# Substitutions in an antibody Fv against a DUF4279 domain-containing protein

The starting design was an antibody Fv that sat with both chains against a DUF4279 domain-containing protein from Pseudomonadota. All structures and substitution effects were inferred from computed models, not measured.

Target sequence: MITTVNQDDCLDYFVVVHGIDPQTYERMAVHFECRRGGVRPTDQSRFISIPVTVGTLGSTLAWVKTELNGRHYELHLIVSVATNLSWGEVLIPAQIALLAGQAEAAIKIVFQLKRT

Starting design: VH: QVQLQQSDAELVKPGASVKISCKASGYTFTYRVIHWVKQKPEQGLEWIGYIGRKSGKTKYNEKFKGKATLTADKSSSTAYMQLNSLTSEDSAVYFCKMAPDDYWGQGTTLTVSS VL: DIVMTQSQKFMSTSLGNRVSVTCKASQNVFDFLAWFQQKPGQSPKTLIYSASYRYSGVPDRFTGSGSGTDFTLTINNVQSEDLAEYFCQQDYSEDDTFGGGTKLEIK

The predicted pose of the binder on its target:
Amino acid sequence: MITTVNQDDCLDYFVVVHGIDPQTYERMAVHFECRRGGVRPTDQSRFISIPVTVGTLGSTLAWVKTELNGRHYELHLIVSVATNLSWGEVLIPAQIALLAGQAEAAIKIVFQLKRT
Amino acid sequence: QVQLQQSDAELVKPGASVKISCKASGYTFTYRVIHWVKQKPEQGLEWIGYIGRKSGKTKYNEKFKGKATLTADKSSSTAYMQLNSLTSEDSAVYFCKMAPDDYWGQGTTLTVSS
Amino acid sequence: DIVMTQSQKFMSTSLGNRVSVTCKASQNVFDFLAWFQQKPGQSPKTLIYSASYRYSGVPDRFTGSGSGTDFTLTINNVQSEDLAEYFCQQDYSEDDTFGGGTKLEIK
């Protein structure tokens, strides 16, 4: 379980997949019922954002790796931390790091000021 | 191109129910998520909810729980929104919207008049 | 709930000018922000997705900027066909929420 030292922090997680073809994009949009994705004008690549929980992260990464088998893609696990403190710690458990590593996913931690 | 075709405008009496349809053309988009949106001039656009047409999963704005019911017919590529116990506050233009790559229906005007 | 605020309800400008429409989120929505154009009697049309990416067919005089809570749609070299209402929408949460809209008038 990903944790912070401040129990009032809000944590959200996303799996973002870049560099996917149109057919794979459609399959992901339907399978995960994604709301966010697109085509970048500069390189015509497609990307899609899959909101996940700690409980669905492993199955999501496994599905994405299977679907993209033998293809080039860029995979990010986004950990979004909304905090009202000036400092903190984020603990990534070994199990989560292993899942990300097996999927060749970079882990990106984003901090933001929590408002109301 | 992808088109979302909504049912025609409705004029109904208070207390009635209405069912608005949204049909997707372009077969590859049949199972995408459909959002429903209400538009009133003084309040702008208000999100009602979505339906995942593959899973049947729905989510509603709390303000519309009990007012709106979202359903889908996979065989006809059509999503539906039923509005119950209509009042004048329900008079608005209602849009369906597909995600991702936001495609909008043409809108359905609902007028609730005594 | 995430509240999207467009503080300017009306804006007026002249042809060829640059205008900026602002949008503020009540909490961080990262870059999960879209901009829509709606002309009278028409459906909304997507201009910008992911805060800064133009939708296919949108002129490059439309640019989106910002992230987190503060977002801007900039229209350079305003044309007569830009007479419309513009609104933002966040899709970070499952609850798509919209700004109140900004109506652009052209003198």

Numbering runs sequentially along each chain. The heavy chain covered a target helix, with heavy Asp101 hydrogen-bonded to Tyr25, heavy Arg32 paired with Glu26 and heavy Tyr31 against Val30. The light chain lay across the target's strands, with light Phe30 on Ser80 and Val110 and light Tyr92 on Asp12 and Phe14. The chains met around target Arg35 and Arg36.

## Light Y53V + Y92R

The light Y53V + Y92R variant's affinity was estimated to be higher than that of the starting design, and it became the baseline, the design on which further substitutions were made.

In CDR-L2, position 53 only grazed target Pro41 with either side chain. In CDR-L3, Arg92 traded the tyrosine's packing and its hydrogen bonds to target Asp12 and Arg35 for glancing contacts. Light Asn28 left target Gln112, while light Phe30 shifted from Val110 onto Cys10, Val81 and Ala82. This repacking may explain the gain, though the variant could not separate the two substitutions.

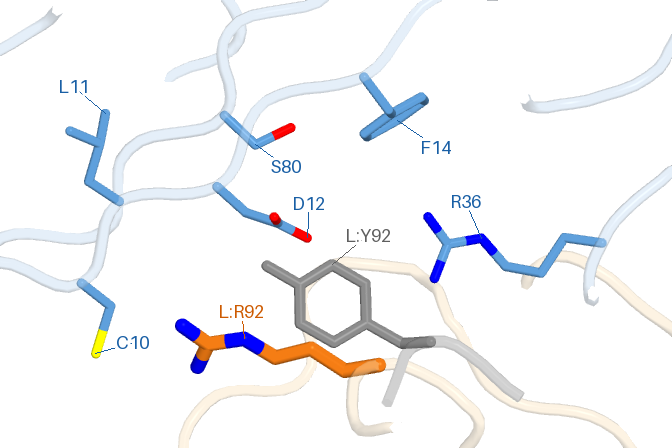
Light Y92R, with the old side chain gray, the new one orange and target residues including Cys10, Asp12, Phe14 and Arg36 blue. Throughout, dashed lines are the polar contacts of just the one model drawn; the text counts only contacts that most of the models share.

## Heavy T28S + light F30D

The predicted effect of heavy T28S + light F30D was to reduce binding, so the baseline stayed.

Heavy Ser28 lost the threonine's contact with target Glu26. Light Phe30 had rested on target Cys10, Ser80, Val81, Ala82 and Gln112, whereas aspartate merely brushed Val110. New salt bridges from light Asp31 and Asp91 to target Arg36 did not compensate. A small, charged side chain probably suited this partly nonpolar patch poorly, although the heavy substitution may have contributed.

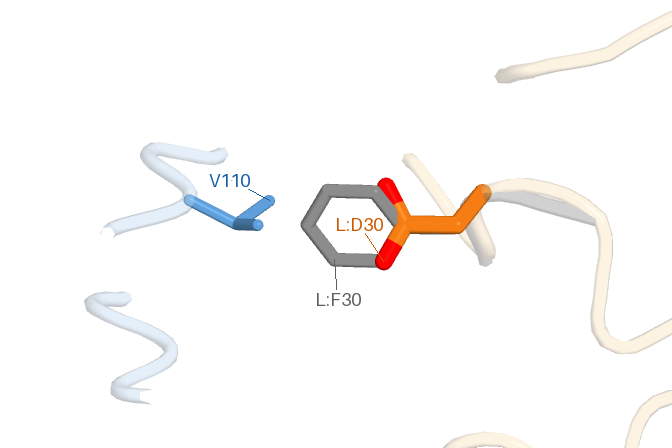
Light F30D near target Val110, with the earlier binder laid onto the new pose.

## Light N28I

With light N28I applied, binding was predicted to be enhanced, and this variant became the baseline.

Asn28 in CDR-L1 had touched target Ala82. Isoleucine kept that contact and reached Cys10 and Lys114 too, while light Arg92 settled against target Asp12. A branched hydrocarbon plausibly matched the cysteine, the alanine and the lysine's aliphatic stem better than a polar amide did.

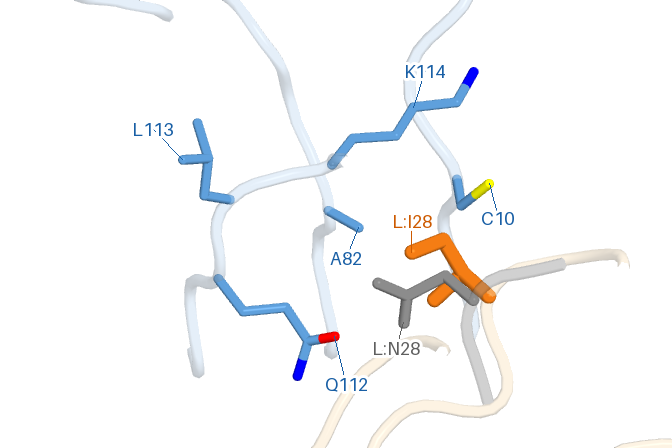
Light N28I among target Cys10, Ala82, Gln112, Leu113 and Lys114.

## Heavy R53Q + light D91E

Assessed with heavy R53Q + light D91E, the binder was predicted to underperform the baseline by a wide margin, and both were dropped.

Heavy position 53, in CDR-H2, skimmed target Glu33 before and after. Light Asp91 had packed against target Arg36 and made backbone hydrogen bonds to Arg35 and Arg36; the longer glutamate made a salt bridge to Arg36 instead. Heavy Pro100 also lost target Tyr25, and light Ile28 lost Cys10 and Ala82. Either substitution could have caused this shift.

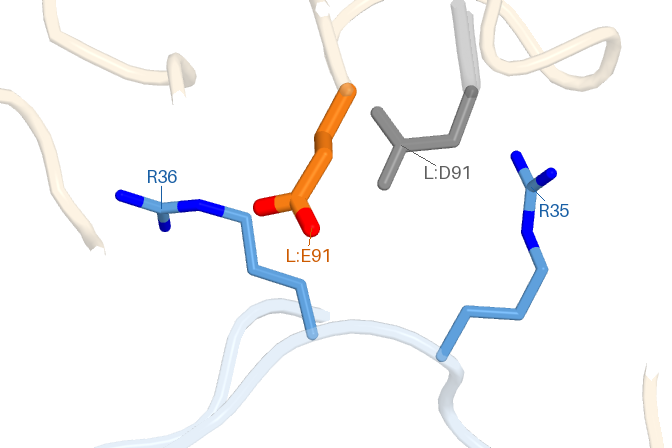
Light D91E beside target Arg35 and Arg36.

## Heavy K54T + S55R

Under heavy K54T + S55R, computed affinity moved sharply downward, and the baseline was retained.

In CDR-H2, Lys54 had lain against target Val30 and hydrogen-bonded to His31, while Ser55 held target Glu33 through backbone and side-chain hydrogen bonds. The variant could not be placed reliably, so its contacts were unknown. Threonine may have lacked reach, or arginine may have been too bulky for the serine's site despite its complementary charge.

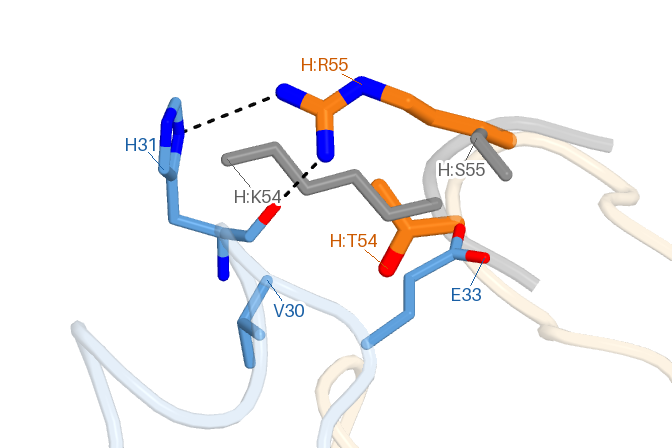
Heavy K54T + S55R with target Val30, His31 and Glu33.

## Heavy Y31L

Introducing heavy Y31L increased predicted affinity, and the substitution joined the baseline.

Leucine in CDR-H1 packed against target Val30, as tyrosine had, and neighbouring heavy Thr30 gained a hydrogen bond to target Glu26. The smaller side chain may have preserved the hydrophobic contact while letting the loop sit more comfortably on the helix.

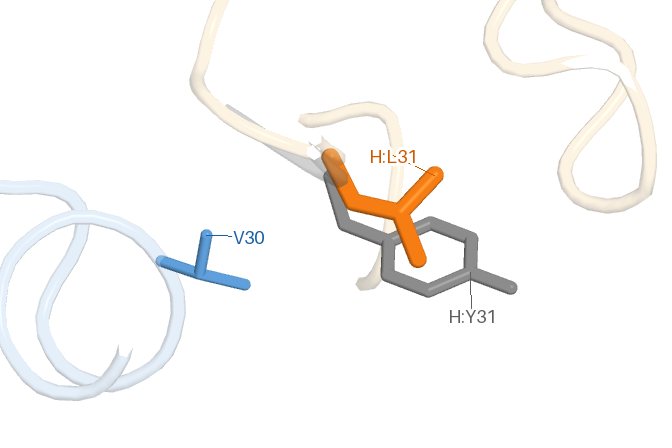
Heavy Y31L next to target Val30.

## Heavy R53Q

The heavy R53Q variant's affinity was estimated to be far lower than the baseline's, and it was set aside.

Arg53 had no stable contact with the target, yet with glutamine the binder's placement became uncertain. Direct contacts did not explain this; arginine might have supported the shape or charge of CDR-H2. This substitution could also account for the earlier loss alongside light D91E, leaving the glutamate's own effect unresolved.

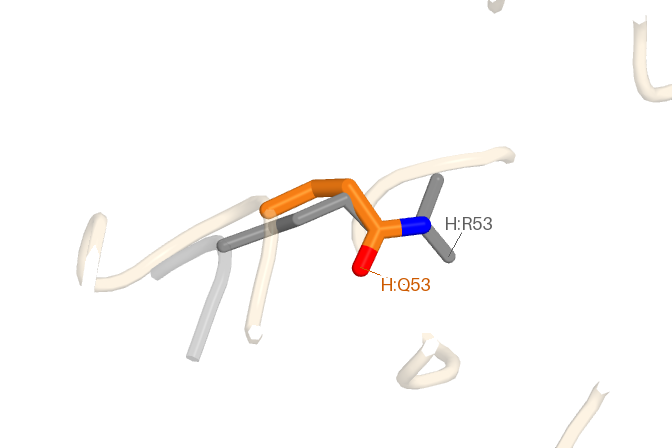
Heavy R53Q, with no target residue near enough to draw.

## Light Y49R

Light Y49R did essentially nothing to predicted binding and was not adopted.

This framework tyrosine had covered target Gly38 and hydrogen-bonded to the backbone of Val39. Arginine made no lasting contact, which suggested that those interactions contributed little overall.

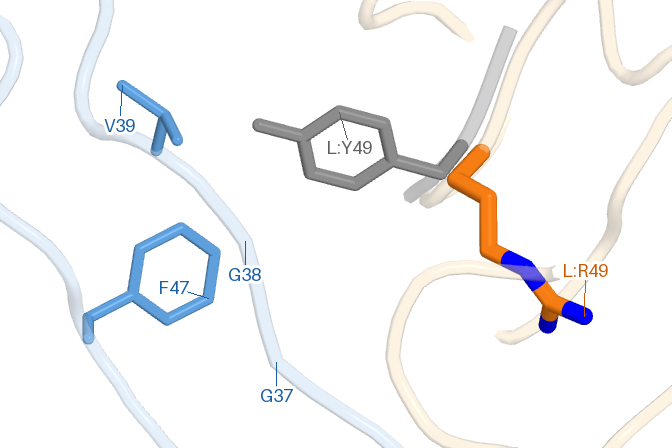
Light Y49R with target Gly37, Gly38, Val39 and Phe47.

## Heavy A99L

With heavy A99L applied, binding was expected to be greatly reduced, so alanine stayed.

Ala99 in CDR-H3 had sat against target Arg35, where the two chains met. The leucine variant had no dependable binding pose. A site that accommodated a methyl group probably lacked room for a larger, branched side chain.

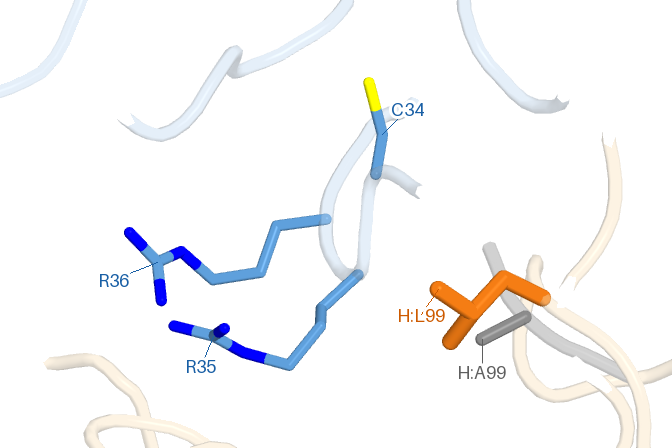
Heavy A99L laid onto the earlier design's pose, beside target Cys34, Arg35 and Arg36.

## Heavy F29A

Assessed with heavy F29A, the binder was predicted to perform like the baseline, which was kept.

Neither side chain at this CDR-H1 position engaged the target consistently. Heavy Ser55 gained a backbone hydrogen bond to target Glu33, without evident benefit.

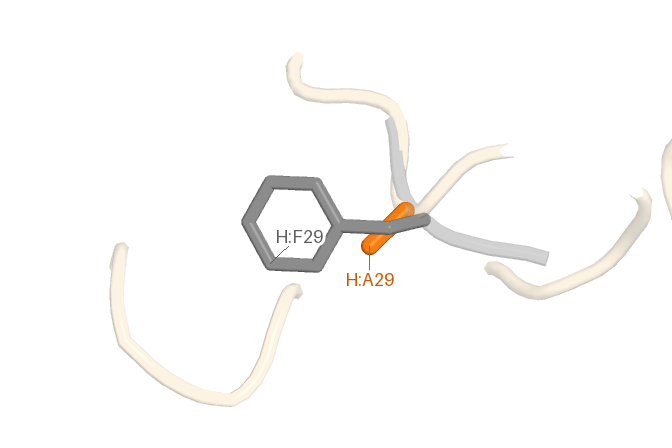
Heavy F29A, with no target residue within drawing range.

## Light R92Y

Under light R92Y, modelled affinity moved downward, and arginine was retained.

Arg92 by now formed a salt bridge with target Asp12. The restored tyrosine still packed there but offered a neutral hydrogen bond instead. Light Ile28 and Phe30 both lost target Cys10, and Phe30 also lost Asp12, although some contacts formed elsewhere. This reversion isolated the value of Arg92 in the current baseline, probably a mix of charge pairing and support for CDR-L1 packing.

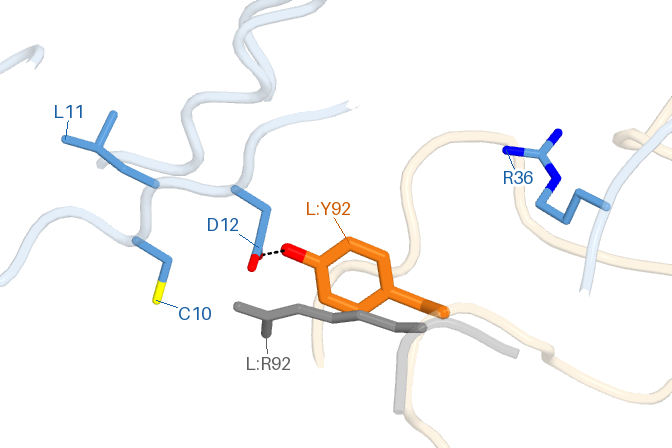
Light R92Y with target Cys10, Leu11, Asp12 and Arg36.

## Heavy R32M

Introducing heavy R32M decreased predicted affinity, and the variant was discarded.

Methionine in CDR-H1 preserved the arginine's contact with target Ala29 but lost its packing and salt bridge with Glu26. The hydrogen bond from heavy Thr30 to that glutamate disappeared too. A long side chain apparently needed a positive charge to serve this acidic spot on the helix.

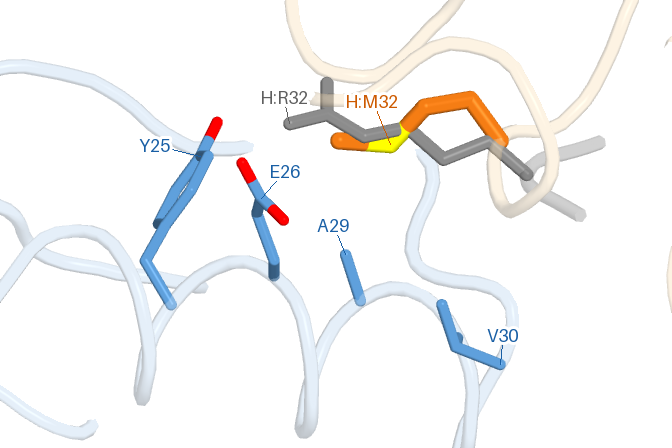
Heavy R32M facing target Tyr25, Glu26, Ala29 and Val30.

## Light S93E

The light S93E variant's affinity was estimated to be close to the baseline's, and serine remained.

Both residues in CDR-L3 made only marginal contact with target Arg35. Placing an acid near that arginine produced no salt bridge, consistent with the neutral result.

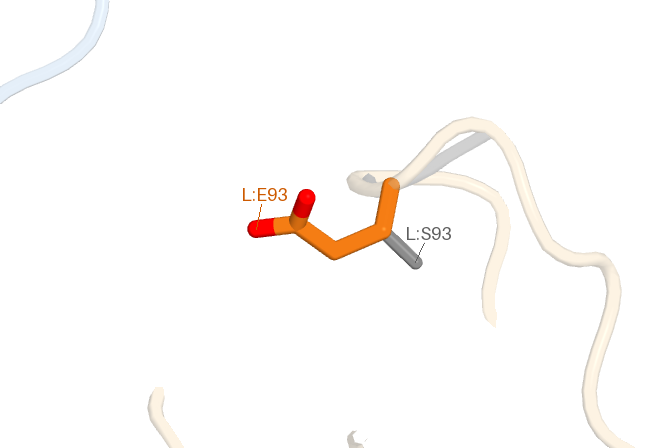
Light S93E, with no target residue close enough to show.

## Light F30L

The computed effect of light F30L was to weaken binding, so phenylalanine stayed.

Phe30 had spanned target Cys10, Leu11, Asp12, Ser80, Val81, Ala82 and Gln112. Leucine reached only Ser80 and Gln112. Light Ile28 also lost target Cys10, and heavy Leu31 lost Val30. Hydrophobicity alone seemed insufficient: the broad aromatic ring probably bridged the strands as neither leucine nor the earlier aspartate could.

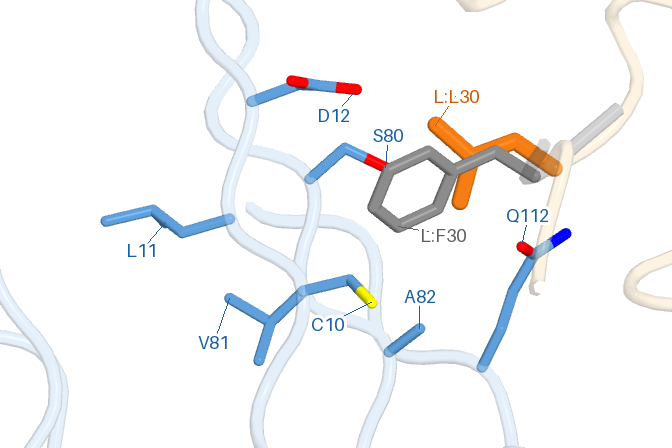
Light F30L with target Cys10 to Asp12, Ser80 to Ala82, and Gln112.

## Heavy L31Y + R53Q

With heavy L31Y + R53Q applied, binding was predicted to be much reduced, and neither was kept.

Tyr31 still touched target Val30, and Gln53 just reached target Glu33. Heavy Thr30 lost its hydrogen bond to target Glu26, and heavy Arg32 stopped packing against Glu26 and Ala29. Added CDR-H2 contacts with target Glu33 and Arg35 did not make up for this. The result agreed with the single substitutions, which had favored Leu31 and Arg53.

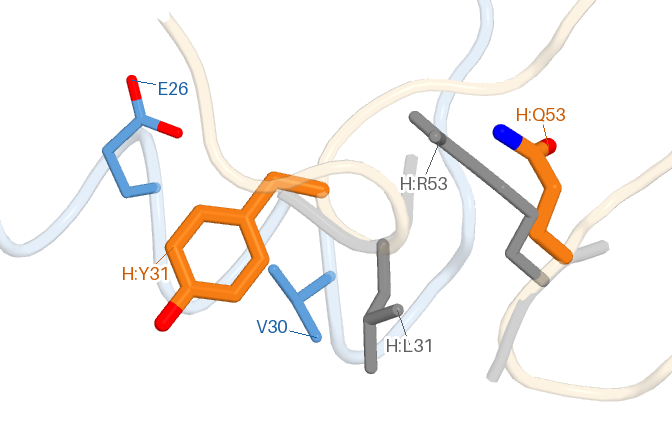
Heavy L31Y + R53Q with target Glu26 and Val30.

## Light D91W

Assessed with light D91W, the binder fell far below the baseline in predicted affinity, and aspartate was retained.

Tryptophan still lay against target Arg36, but the backbone hydrogen bonds to Arg35 and Arg36 were gone. Light Tyr49 lost target Gly38, and light Gly68 lost its backbone hydrogen bond to target Gln112. The bulky ring may have disturbed the close fit of CDR-L3, besides removing a negative charge near a basic loop.

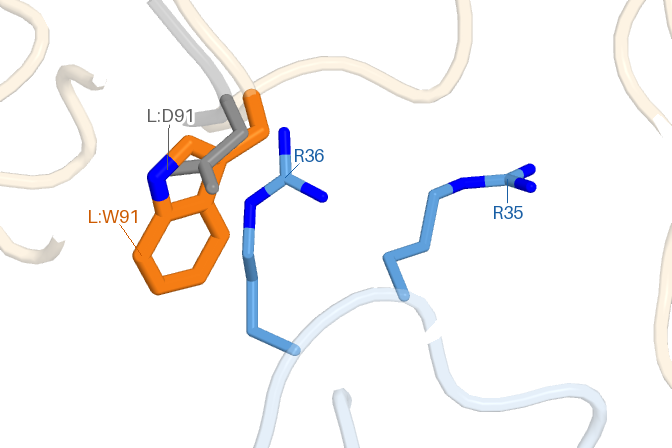
Light D91W beside target Arg35 and Arg36.

## The resulting design

The best design carried heavy Y31L and light N28I + Y53V + Y92R. It was predicted to bind far better than the starting design, with a confidently modelled interface.

Final design: VH: QVQLQQSDAELVKPGASVKISCKASGYTFTLRVIHWVKQKPEQGLEWIGYIGRKSGKTKYNEKFKGKATLTADKSSSTAYMQLNSLTSEDSAVYFCKMAPDDYWGQGTTLTVSS VL: DIVMTQSQKFMSTSLGNRVSVTCKASQIVFDFLAWFQQKPGQSPKTLIYSASVRYSGVPDRFTGSGSGTDFTLTINNVQSEDLAEYFCQQDRSEDDTFGGGTKLEIK

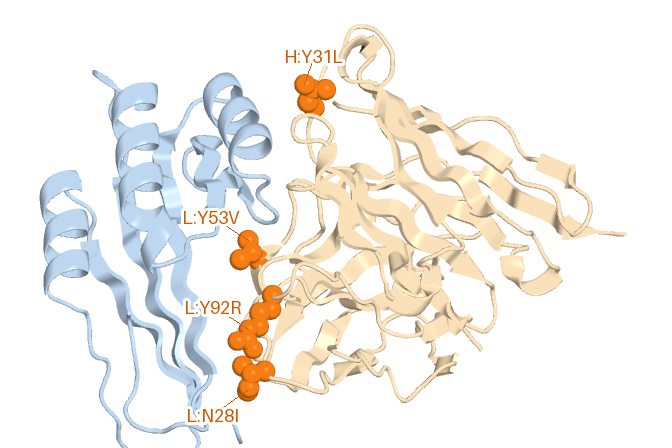
The whole final complex, with the target pale blue, the binder pale orange and side chains that differ from the start as orange spheres.

## What this target wants from a binder

On the target's strands, the predictions favored hydrophobic coverage around Cys10 and Ala82, supplied by an aromatic ring at light 30 and a branched aliphatic residue at light 28. On the helix, they favored leucine over tyrosine at heavy 31, against target Val30. They also favored arginines opposite two target acids: light 92 for Asp12 and heavy 32 for Glu26.

Around the target's Glu33 to Arg36 loop, the predictions favored keeping compact residues, namely heavy Ala99 and light Asp91, along with the heavy Lys54 and Ser55 pair, which was only changed together. Heavy Arg53 mattered despite lacking a stable contact, whereas the substitutions tried at heavy 29, light 49 and light 93 made little difference. The changes to avoid, by these predictions, were adding bulk beside target Arg35 and Arg36, shrinking light Phe30, removing either arginine salt bridge and replacing heavy Arg53 with glutamine.